Mutational Analysis of an Antibody Fv Against Eukaryotic Translation Initiation Factor 1

The starting design was an antibody Fv that sat, chiefly through CDR-H2, against helices and adjoining loops of bilaterian eukaryotic translation initiation factor 1. All structures and outcomes here were predicted from modelled complexes, and none was measured.

Target sequence: AGALANGAYPFADASKGDDLLPAGTEDYIHIRIQQRNGRKTLTTVQGIADDYDKKKLVKAFKKKFACNGTVIEHPEYGEVIQLQGDQRKNICQFLVEIGLAKDDQLKVHGF

Starting design: VH: QVQLVQSGAEVKKPGSSVKVSCKASGGNFSDSSMHWVRQAPGQGLEWIGRILVEFGGTNYNQKFKGRATITADKSTSTAYMELSSLRSEDTAVYYCARRDYLSEVSAFYWGQGTLVTVSS VL: QIQLTQSPSSLSASVGDRVTITCSASSSISKIYWYQQKPGKAPKAWIYYTSKLASGVPSRFSGSGSGTDYTLTISSLQPEDFATYYCQQNDGIPSTFGGGTKVEIK

This is the structural model for those sequences.
């Protein structure tokens, strides 16, 4: 069993427990761009905690950034926010402004 | 002008729970974070946690995680903090504090405090 | 967790004195908040964003600092300034307060 945090995670495999993230694991909000069909850019936001209302966040993003967006279900990551266009800078600024995240909690990919 | 009015003092037995309310007026309650802070007699200020009113998400001081629950009701402009499994050391004045994060004046505004006394 | 250390923990000064209270953070923060609390009352916002005075705060109060070191200064102490002053950081989780500085008038 593998560790998913700064500390080792013991998992039961004959005699050990499952790997769980220990206290102190760095949990980032990941902001990525992707292209569909090679031309359109989408921005995804992964890792916002489950107790936030992601539908309301999407509504706020759509209004403030003047873009389309939705919440999608990702096979590995669960609920992920998807926005049309390259919204990486706008998302970071907004999440810090409202106090949801600090700059060092945001990991921006594709720069 | 932002005003916060908290529920009245409470006397509780060890092992029970308390739920303190904080009714807000002025400003845009939806565009605020609501924080809870306590002050034991003769002691300093201790942050319990906060909620983002519009988006629902919470953060807690690890000391209180599992015992504290912070909620907000936009329809009544009221935030709540519930503390369970009370002990005598939970005796304190509990304050709500509001930050309007989109306002030019992004200071914290405080309620009057609610004394919670935990005694057998 | 970011710890805030206030100094001094208490002080006694005469009306008209210049008073300086310091707040030191265990790691760099972007801004500090200051509160005045009188006995039996809730804290009041006093200085926000390091140097901006809250509504109704007399101009004899000022705040400054950056990084880990922040100060609150009273240029000419008045009898109504008797109170405990707290600093707060809200950069990290948990948000934390300094231990307070009790200001007494001689």
């Amino acid at each position: 069993a593998g560790a998913l945090a700064n500390g080792a995670y013991p998992f039961a495999d004959a005699s050990k427990g499952d790997d769980l993230l220990p206290a102190g694991t760095e949990d980032y909000i990941h902001i990525r761009i992707q292209q569909r069909n090679g031309r359109k850019t989408l921005t995804t936001v992964q890792g916002i905690a489950d107790d936030y209302d992601k539908k309301k966040l999407v509504k706020a993003f759509k209004k403030k950034f003047a873009c389309n967006g939705t919440v999608i279900e990702h096979p590995e990551y669960g609920e992920v926010i998807q926005l049309q266009g390259d919204q990486r800078k706008n998302i970071c600024q907004f999440l810090v402004e409202i106090g949801l995240a600090k700059d060092d909690q945001l990991k921006v990919h594709g720069f | 002008q932002v005003q916060l009015v908290q529920s009245g003092a409470e006397v509780k037995k060890p092992g029970s729970s308390v739920k303190v309310s904080c009714k807000a007026s002025g400003g845009n309650f939806s565009d605020s974070s609501m924080h809870w802070v306590r002050q034991a007699p003769g002691q300093g200020l201790e942050w319990i946690g906060r909620i983002l009113v519009e988006f629902g998400g919470t953060n807690y001081n690890q000391k209180f995680k599992g015992r504290a629950t912070i909620t907000a009701d936009k329809s009544t402009s009221t935030a709540y903090m519930e503390l369970s499994s009370l002990r005598s050391e939970d005796t304190a004045v509990y304050y709500c504090a509001r930050r309007d994060y989109l306002s030019e004046v992004s200071a914290f505004y405080w309620g009057q405090g609610t004394l919670v006394t935990v005694s057998s | 967790q970011i710890q805030l250390t206030q100094s001094p923990s208490s002080l006694s000064a005469s009306v008209g004195d210049r008073v300086t209270i310091t707040c030191s953070a265990s790691s760099s923060i972007s801004k500090i908040y200051w509160y005045q609390q009188k006995p039996g009352k809730a804290p009041k916002a006093w200085i926000y964003y390091t140097s901006k005075l809250a509504s109704g705060v007399p101009s004899r109060f000022s705040g400054s600092g950056s990084g880990t070191d922040y100060t609150l200064t009273i240029s000419s102490l008045q009898p109504e300034d008797f109170a405990t002053y707290y600093c707060q950081q809200n950069d990290g989780i948990p948000s934390t307060f300094g231990g307070g500085t009790k200001v007494e008038i001689k």

Residues were numbered sequentially along each chain, not by an antibody scheme. VH Leu52 and Phe55 covered a largely hydrophobic patch around target Ile98, which VH Tyr101 also touched. VH Arg50, Gly57 and Thr58 hydrogen-bonded to the flanking loops, while framework VH Lys74 lay near the like-charged target Lys56.

1. VH Arg50→Asp replaced a CDR-H2 residue that hydrogen-bonded to target Tyr52 and the Gly99 backbone. The variant greatly underperformed the starting design in silico. Aspartate made no stable contact, probably being too short to reach either partner, and VH Thr58 lost a hydrogen bond to target Asp51.

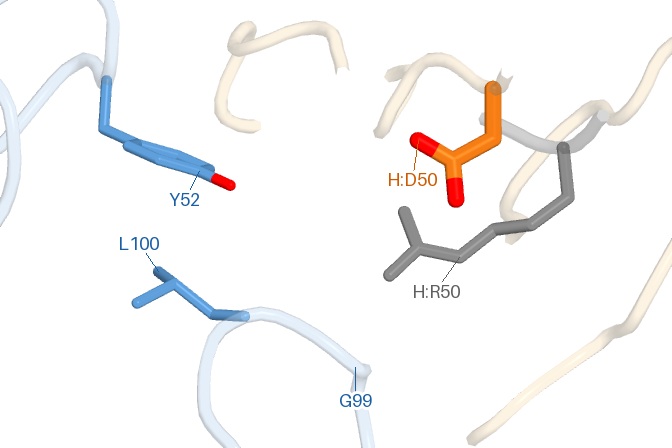
VH Arg50→Asp, with the old side chain gray, the new one orange, and target Tyr52, Gly99 and Leu100 blue. In every panel, a dashed line is a polar contact in that particular model; the text counts only contacts that most of the models share.

2. VH Glu54→Lys/VL Asp91→Leu exchanged acidic residues that grazed target Lys56 and Lys102, respectively. In silico, the pair fell far below the parent sequence, the best design up to that point. No reliable pose emerged. Poorer charge complementarity with the lysines was plausible, although neither mutation was isolated.

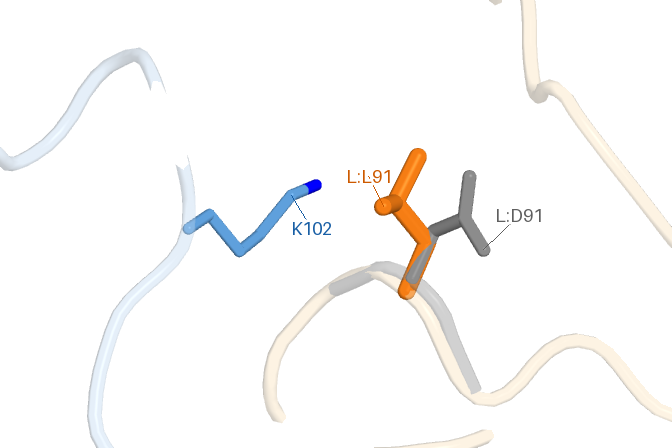
VL Asp91→Leu near target Lys102, with the variant laid onto the earlier pose.

3. VH Leu52→Thr/Phe55→Tyr altered the leucine lying against target Tyr52, Ile98 and Leu100, and the phenylalanine contacting target Lys56, Leu57, Ala60, Phe94 and Ile98. The variant underperformed severely and could not be placed with confidence. Both mutations introduced hydroxyls, which may have suited this nonpolar surface poorly.

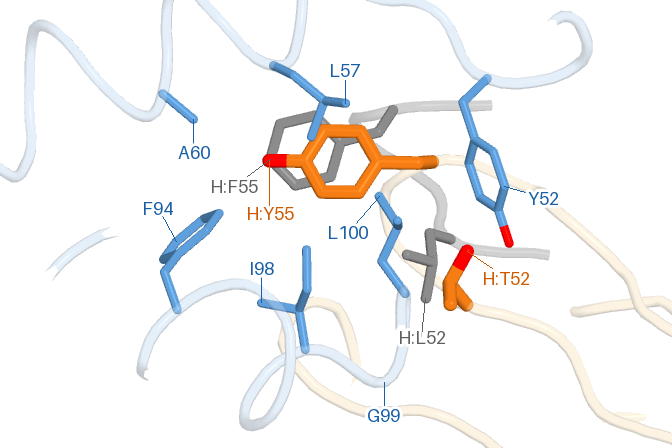
VH Leu52→Thr/Phe55→Tyr among target Tyr52, Leu57, Phe94, Ile98 and Leu100.

4. VL Asp91→Asn neutralized a CDR-L3 residue at the edge of target Lys102. This mutation underperformed in silico. Asparagine kept the same marginal contact, suggesting that the aspartate had contributed through electrostatic attraction.

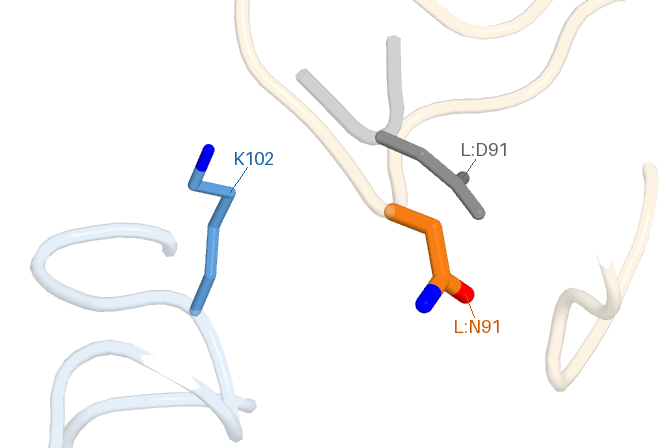
VL Asp91→Asn beside target Lys102.

5. VH Asn59→His/Arg99→Tyr changed residues in light contact with target Tyr52 and Glu97, respectively. The parent sequence outperformed it by a wide margin. Histidine hydrogen-bonded to the target Gly99 backbone and tyrosine to Glu97, and in a shifted pose VH Glu54 formed a salt bridge with target Lys56. However, VH Arg50 and Leu52 lost their hold on target Tyr52, and VH Thr58 its backbone bond to target Asp51, which apparently outweighed the gains.

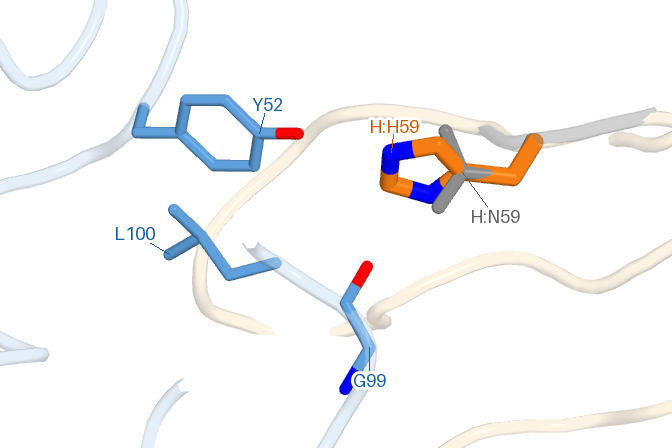
VH Asn59→His near target Tyr52, Gly99 and Leu100, with the old binder laid onto the new pose.

6. VH Phe55→Tyr/VL Gly92→Glu modified the ring on the hydrophobic patch and a glycine that brushed target Lys102. The combination underperformed heavily in silico. Without a dependable pose, the cause remained unclear, though burying a hydroxyl could have been costly.

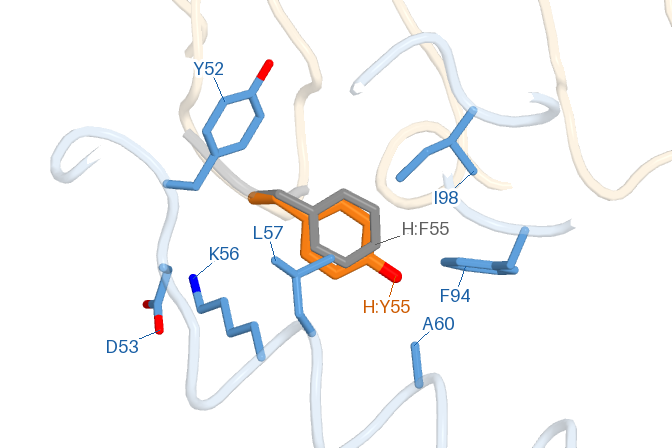
VH Phe55→Tyr against target Lys56, Leu57, Ala60, Phe94 and Ile98.

7. VH Arg50→His substituted the arginine bridging target Tyr52 and Gly99. This variant fell far short of the parent sequence and yielded no convincing pose. Like aspartate, histidine presumably lacked the necessary reach and steady positive charge.

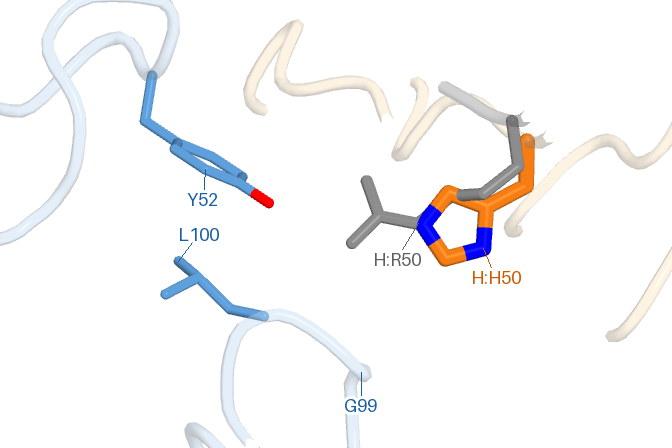
VH Arg50→His beside target Tyr52, Gly99 and Leu100.

8. VL Ile93→Pro changed a CDR-L3 residue with no persistent target contact. It outperformed the parent sequence in silico and was carried forward. Proline lightly touched target Gly99, Leu100 and Lys102, and its ring may have held CDR-L3 in a shape suited to that loop.

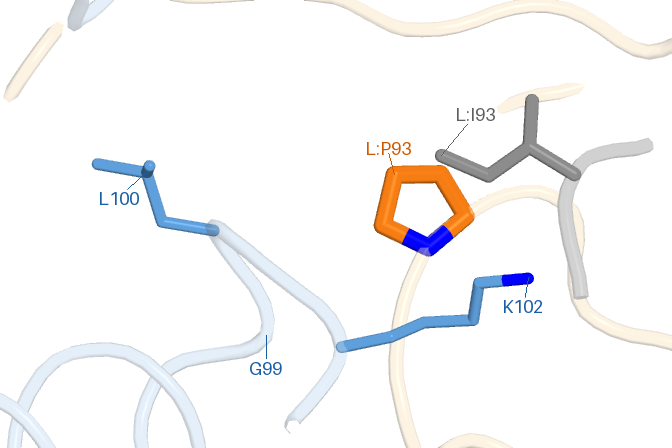
VL Ile93→Pro facing target Gly99, Leu100 and Lys102.

9. VL Gly92→Leu added a side chain where glycine had skimmed target Lys102. The variant underperformed its new parent sequence. Leucine rested against the lysine, but the pose moved, suggesting that the bulk was not easily accommodated.

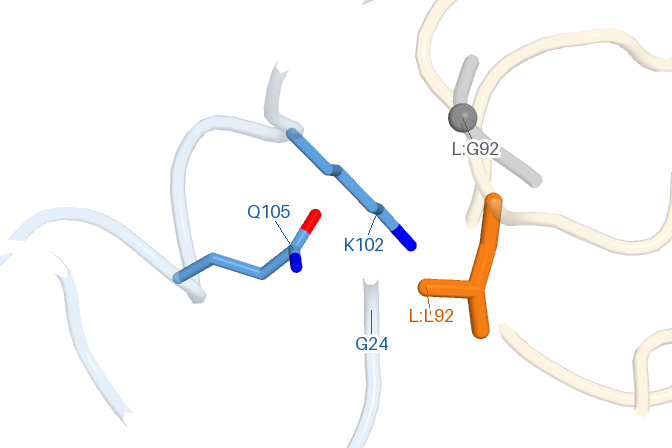
VL Gly92→Leu near target Gly24, Lys102 and Gln105, with the old binder laid onto the new pose.

10. VH Leu102→Tyr/VL Asn90→Ala replaced CDR-H3 and CDR-L3 residues that did not steadily engage the target. Together they outperformed the parent sequence in silico, and both were retained. Tyrosine reached target Phe94, while alanine made no lasting contact. Added packing was a likely explanation, but an indirect effect of the alanine could not be excluded.

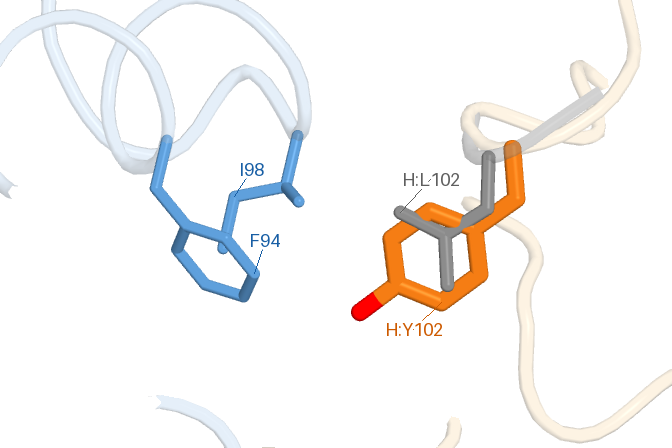
VH Leu102→Tyr beside target Phe94 and Ile98.

11. VH Tyr101→Asn removed a CDR-H3 ring that lay against target Ile98. The result underperformed drastically. Asparagine still met Ile98, and VH Tyr102 and VL Pro93 gained contacts, but VH Glu54 left target Lys56 and VH Asn59 lost a hydrogen bond to target Tyr52. A small amide was probably a poor cover for this hydrophobic surface.

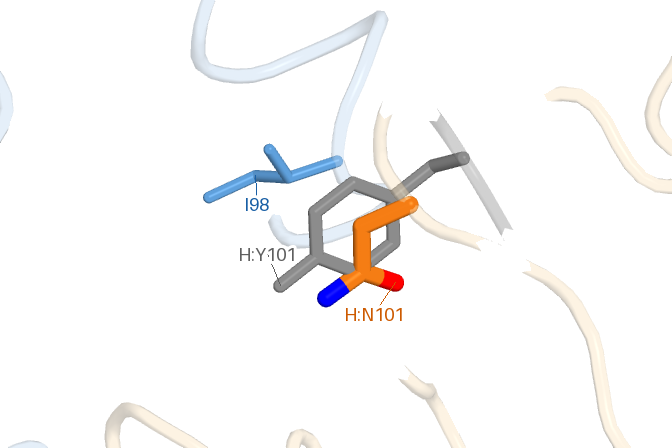
VH Tyr101→Asn at target Ile98, with the old binder laid onto the new pose.

12. VL Tyr49→Arg introduced a charge at a CDR-L2 position lacking stable target contact. The variant roughly matched the parent sequence in silico and was not kept. Arginine likewise stayed unengaged, and new contacts elsewhere, with target Ile98 and Lys102, brought no evident advantage.

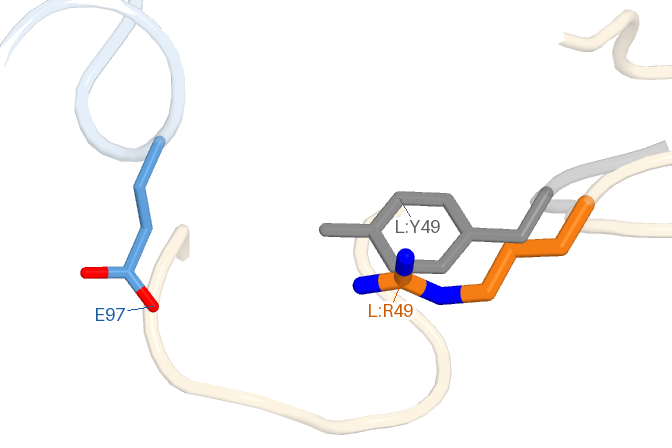
VL Tyr49→Arg with target Glu97.

13. VL Pro94→Leu exchanged a CDR-L3 proline that only just reached target Lys102. This variant outperformed in silico and became the parent sequence. Leucine had no steady contact, and VH Arg99 lost a hydrogen bond to the target Glu97 backbone, but VL Pro93 now settled against target Leu100 and Ala101. The benefit therefore seemed indirect, arising from loop conformation.

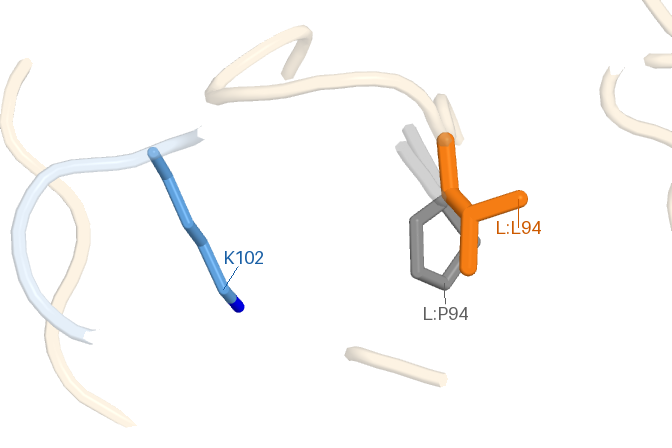
VL Pro94→Leu near target Lys102.

14. VL Ile29→Val/Ile32→Leu conservatively altered CDR-L1 residues with no sustained target contact. Predicted performance was essentially unchanged, and neither mutation was adopted. Both side chains remained uninvolved, although hydrogen bonds appeared from VH Arg99 to target Glu97 and from VL Ser28 to target Lys102.

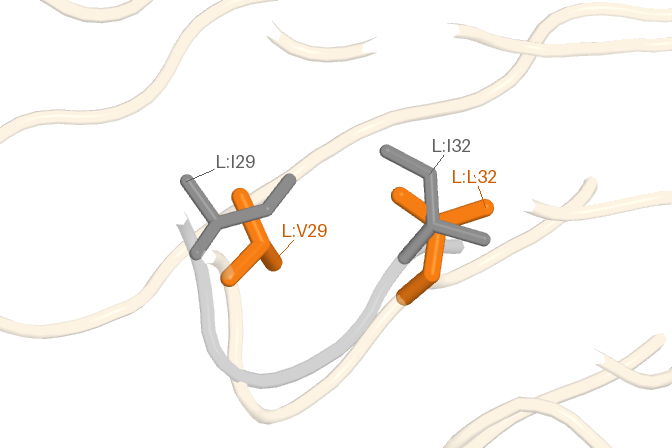
VL Ile29→Val/Ile32→Leu, with no target residue close enough to be drawn.

15. VL Pro93→Thr replaced the proline seated on target Leu100 and Ala101. In silico, it underperformed. Threonine kept only the Leu100 contact, although VH Arg99 regained its bond to target Glu97. As with the original isoleucine, a branched side chain apparently could not reproduce proline's fit.

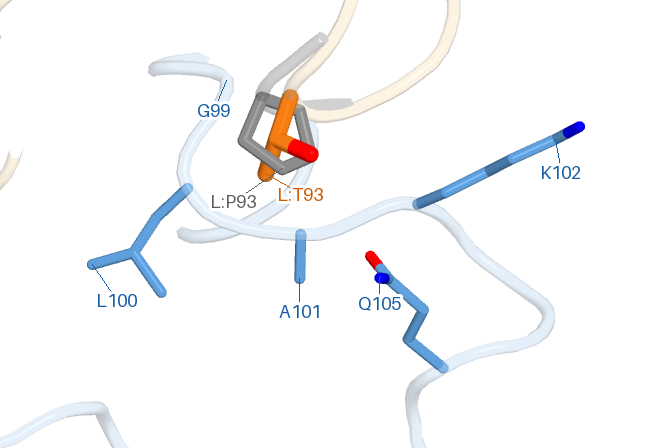
VL Pro93→Thr facing target Leu100, Ala101 and Lys102.

16. VH Phe55→Tyr/Asn59→Asp changed the ring on the hydrophobic patch, whose backbone bonded to that of target Asp53, and an asparagine hydrogen-bonded to target Tyr52. The pair underperformed the parent sequence. Both positions kept their interactions and VH Arg99 again bonded to target Glu97, so contacts did not explain the result. Desolvating the more polar groups may have carried a cost.

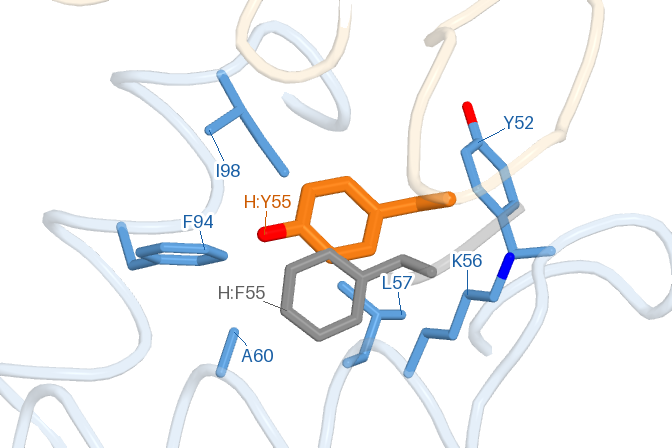
VH Phe55→Tyr among target Tyr52, Leu57, Ala60, Phe94 and Ile98.

17. VH Gly57→Tyr placed a ring on a CDR-H2 glycine whose backbone hydrogen-bonded to that of target Asp51. The variant underperformed by a large margin in silico. Tyrosine contacted target Tyr52, Asp53 and Leu100 and bonded to the Asp53 backbone, but the pose shifted. VH Arg50 and Leu52 lost target Tyr52, and VH Leu52 also lost target Leu100, suggesting that the ring crowded them out.

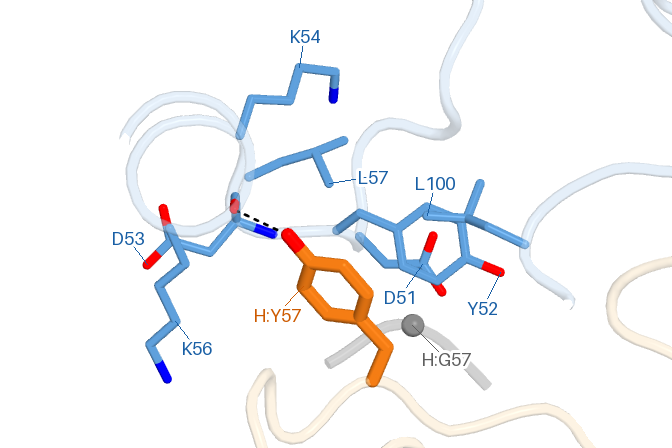
VH Gly57→Tyr among target Asp51, Tyr52, Asp53 and Leu100.

18. VH Gly57→Ala/VL Asp91→Glu enlarged the glycine paired with target Asp51 and the aspartate now resting against target Lys102. The parent sequence far outperformed this variant, for which no trustworthy pose was found. Even a methyl group may have disturbed the backbone pairing, although the longer acid could also have contributed.

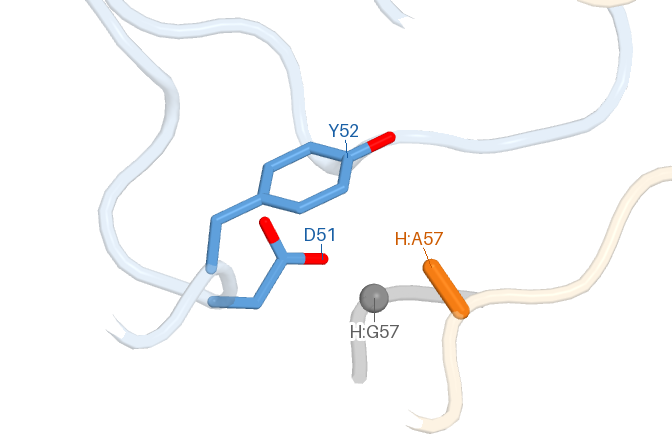
VH Gly57→Ala beside target Asp51 and Tyr52.

The best design was variant 13, carrying VH Leu102→Tyr and VL Asn90→Ala/Ile93→Pro/Pro94→Leu. It greatly outperformed the starting design in silico. Its confidently predicted interface preserved the CDR-H2 core, with VH Tyr102 now lying against target Glu97.

Final design: VH: QVQLVQSGAEVKKPGSSVKVSCKASGGNFSDSSMHWVRQAPGQGLEWIGRILVEFGGTNYNQKFKGRATITADKSTSTAYMELSSLRSEDTAVYYCARRDYYSEVSAFYWGQGTLVTVSS VL: QIQLTQSPSSLSASVGDRVTITCSASSSISKIYWYQQKPGKAPKAWIYYTSKLASGVPSRFSGSGSGTDYTLTISSLQPEDFATYYCQQADGPLSTFGGGTKVEIK

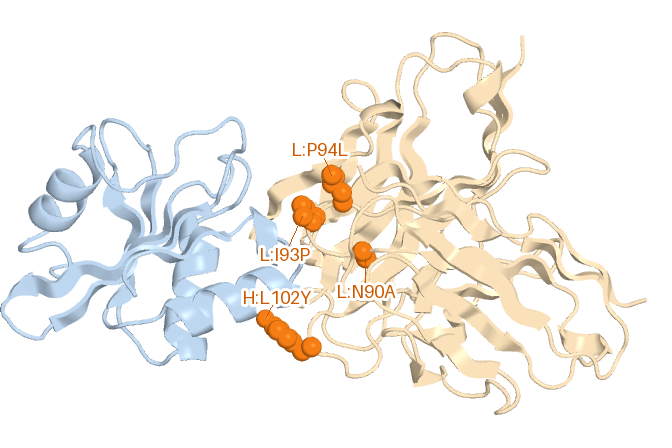
The final complex, with the target pale blue, the binder pale orange and side chains differing from the start as orange spheres.

Overall, the predictions favored an intact CDR-H2: a long hydrogen-bond donor, arginine, at VH 50 for target Tyr52 and Gly99, and glycine at VH 57 beside target Asp51. Nonpolar VH Leu52 and Phe55 also appeared preferred on the hydrophobic patch, though they were changed only in combinations. Around this core, the models favored an aromatic ring at VH 101 and possibly 102, aspartate at VL 91 near target Lys102, glycine at VL 92, and proline at VL 93 followed by leucine. They disfavored added polarity over the hydrophobic patch, and bulky residues that gained contacts of their own while displacing the established pose.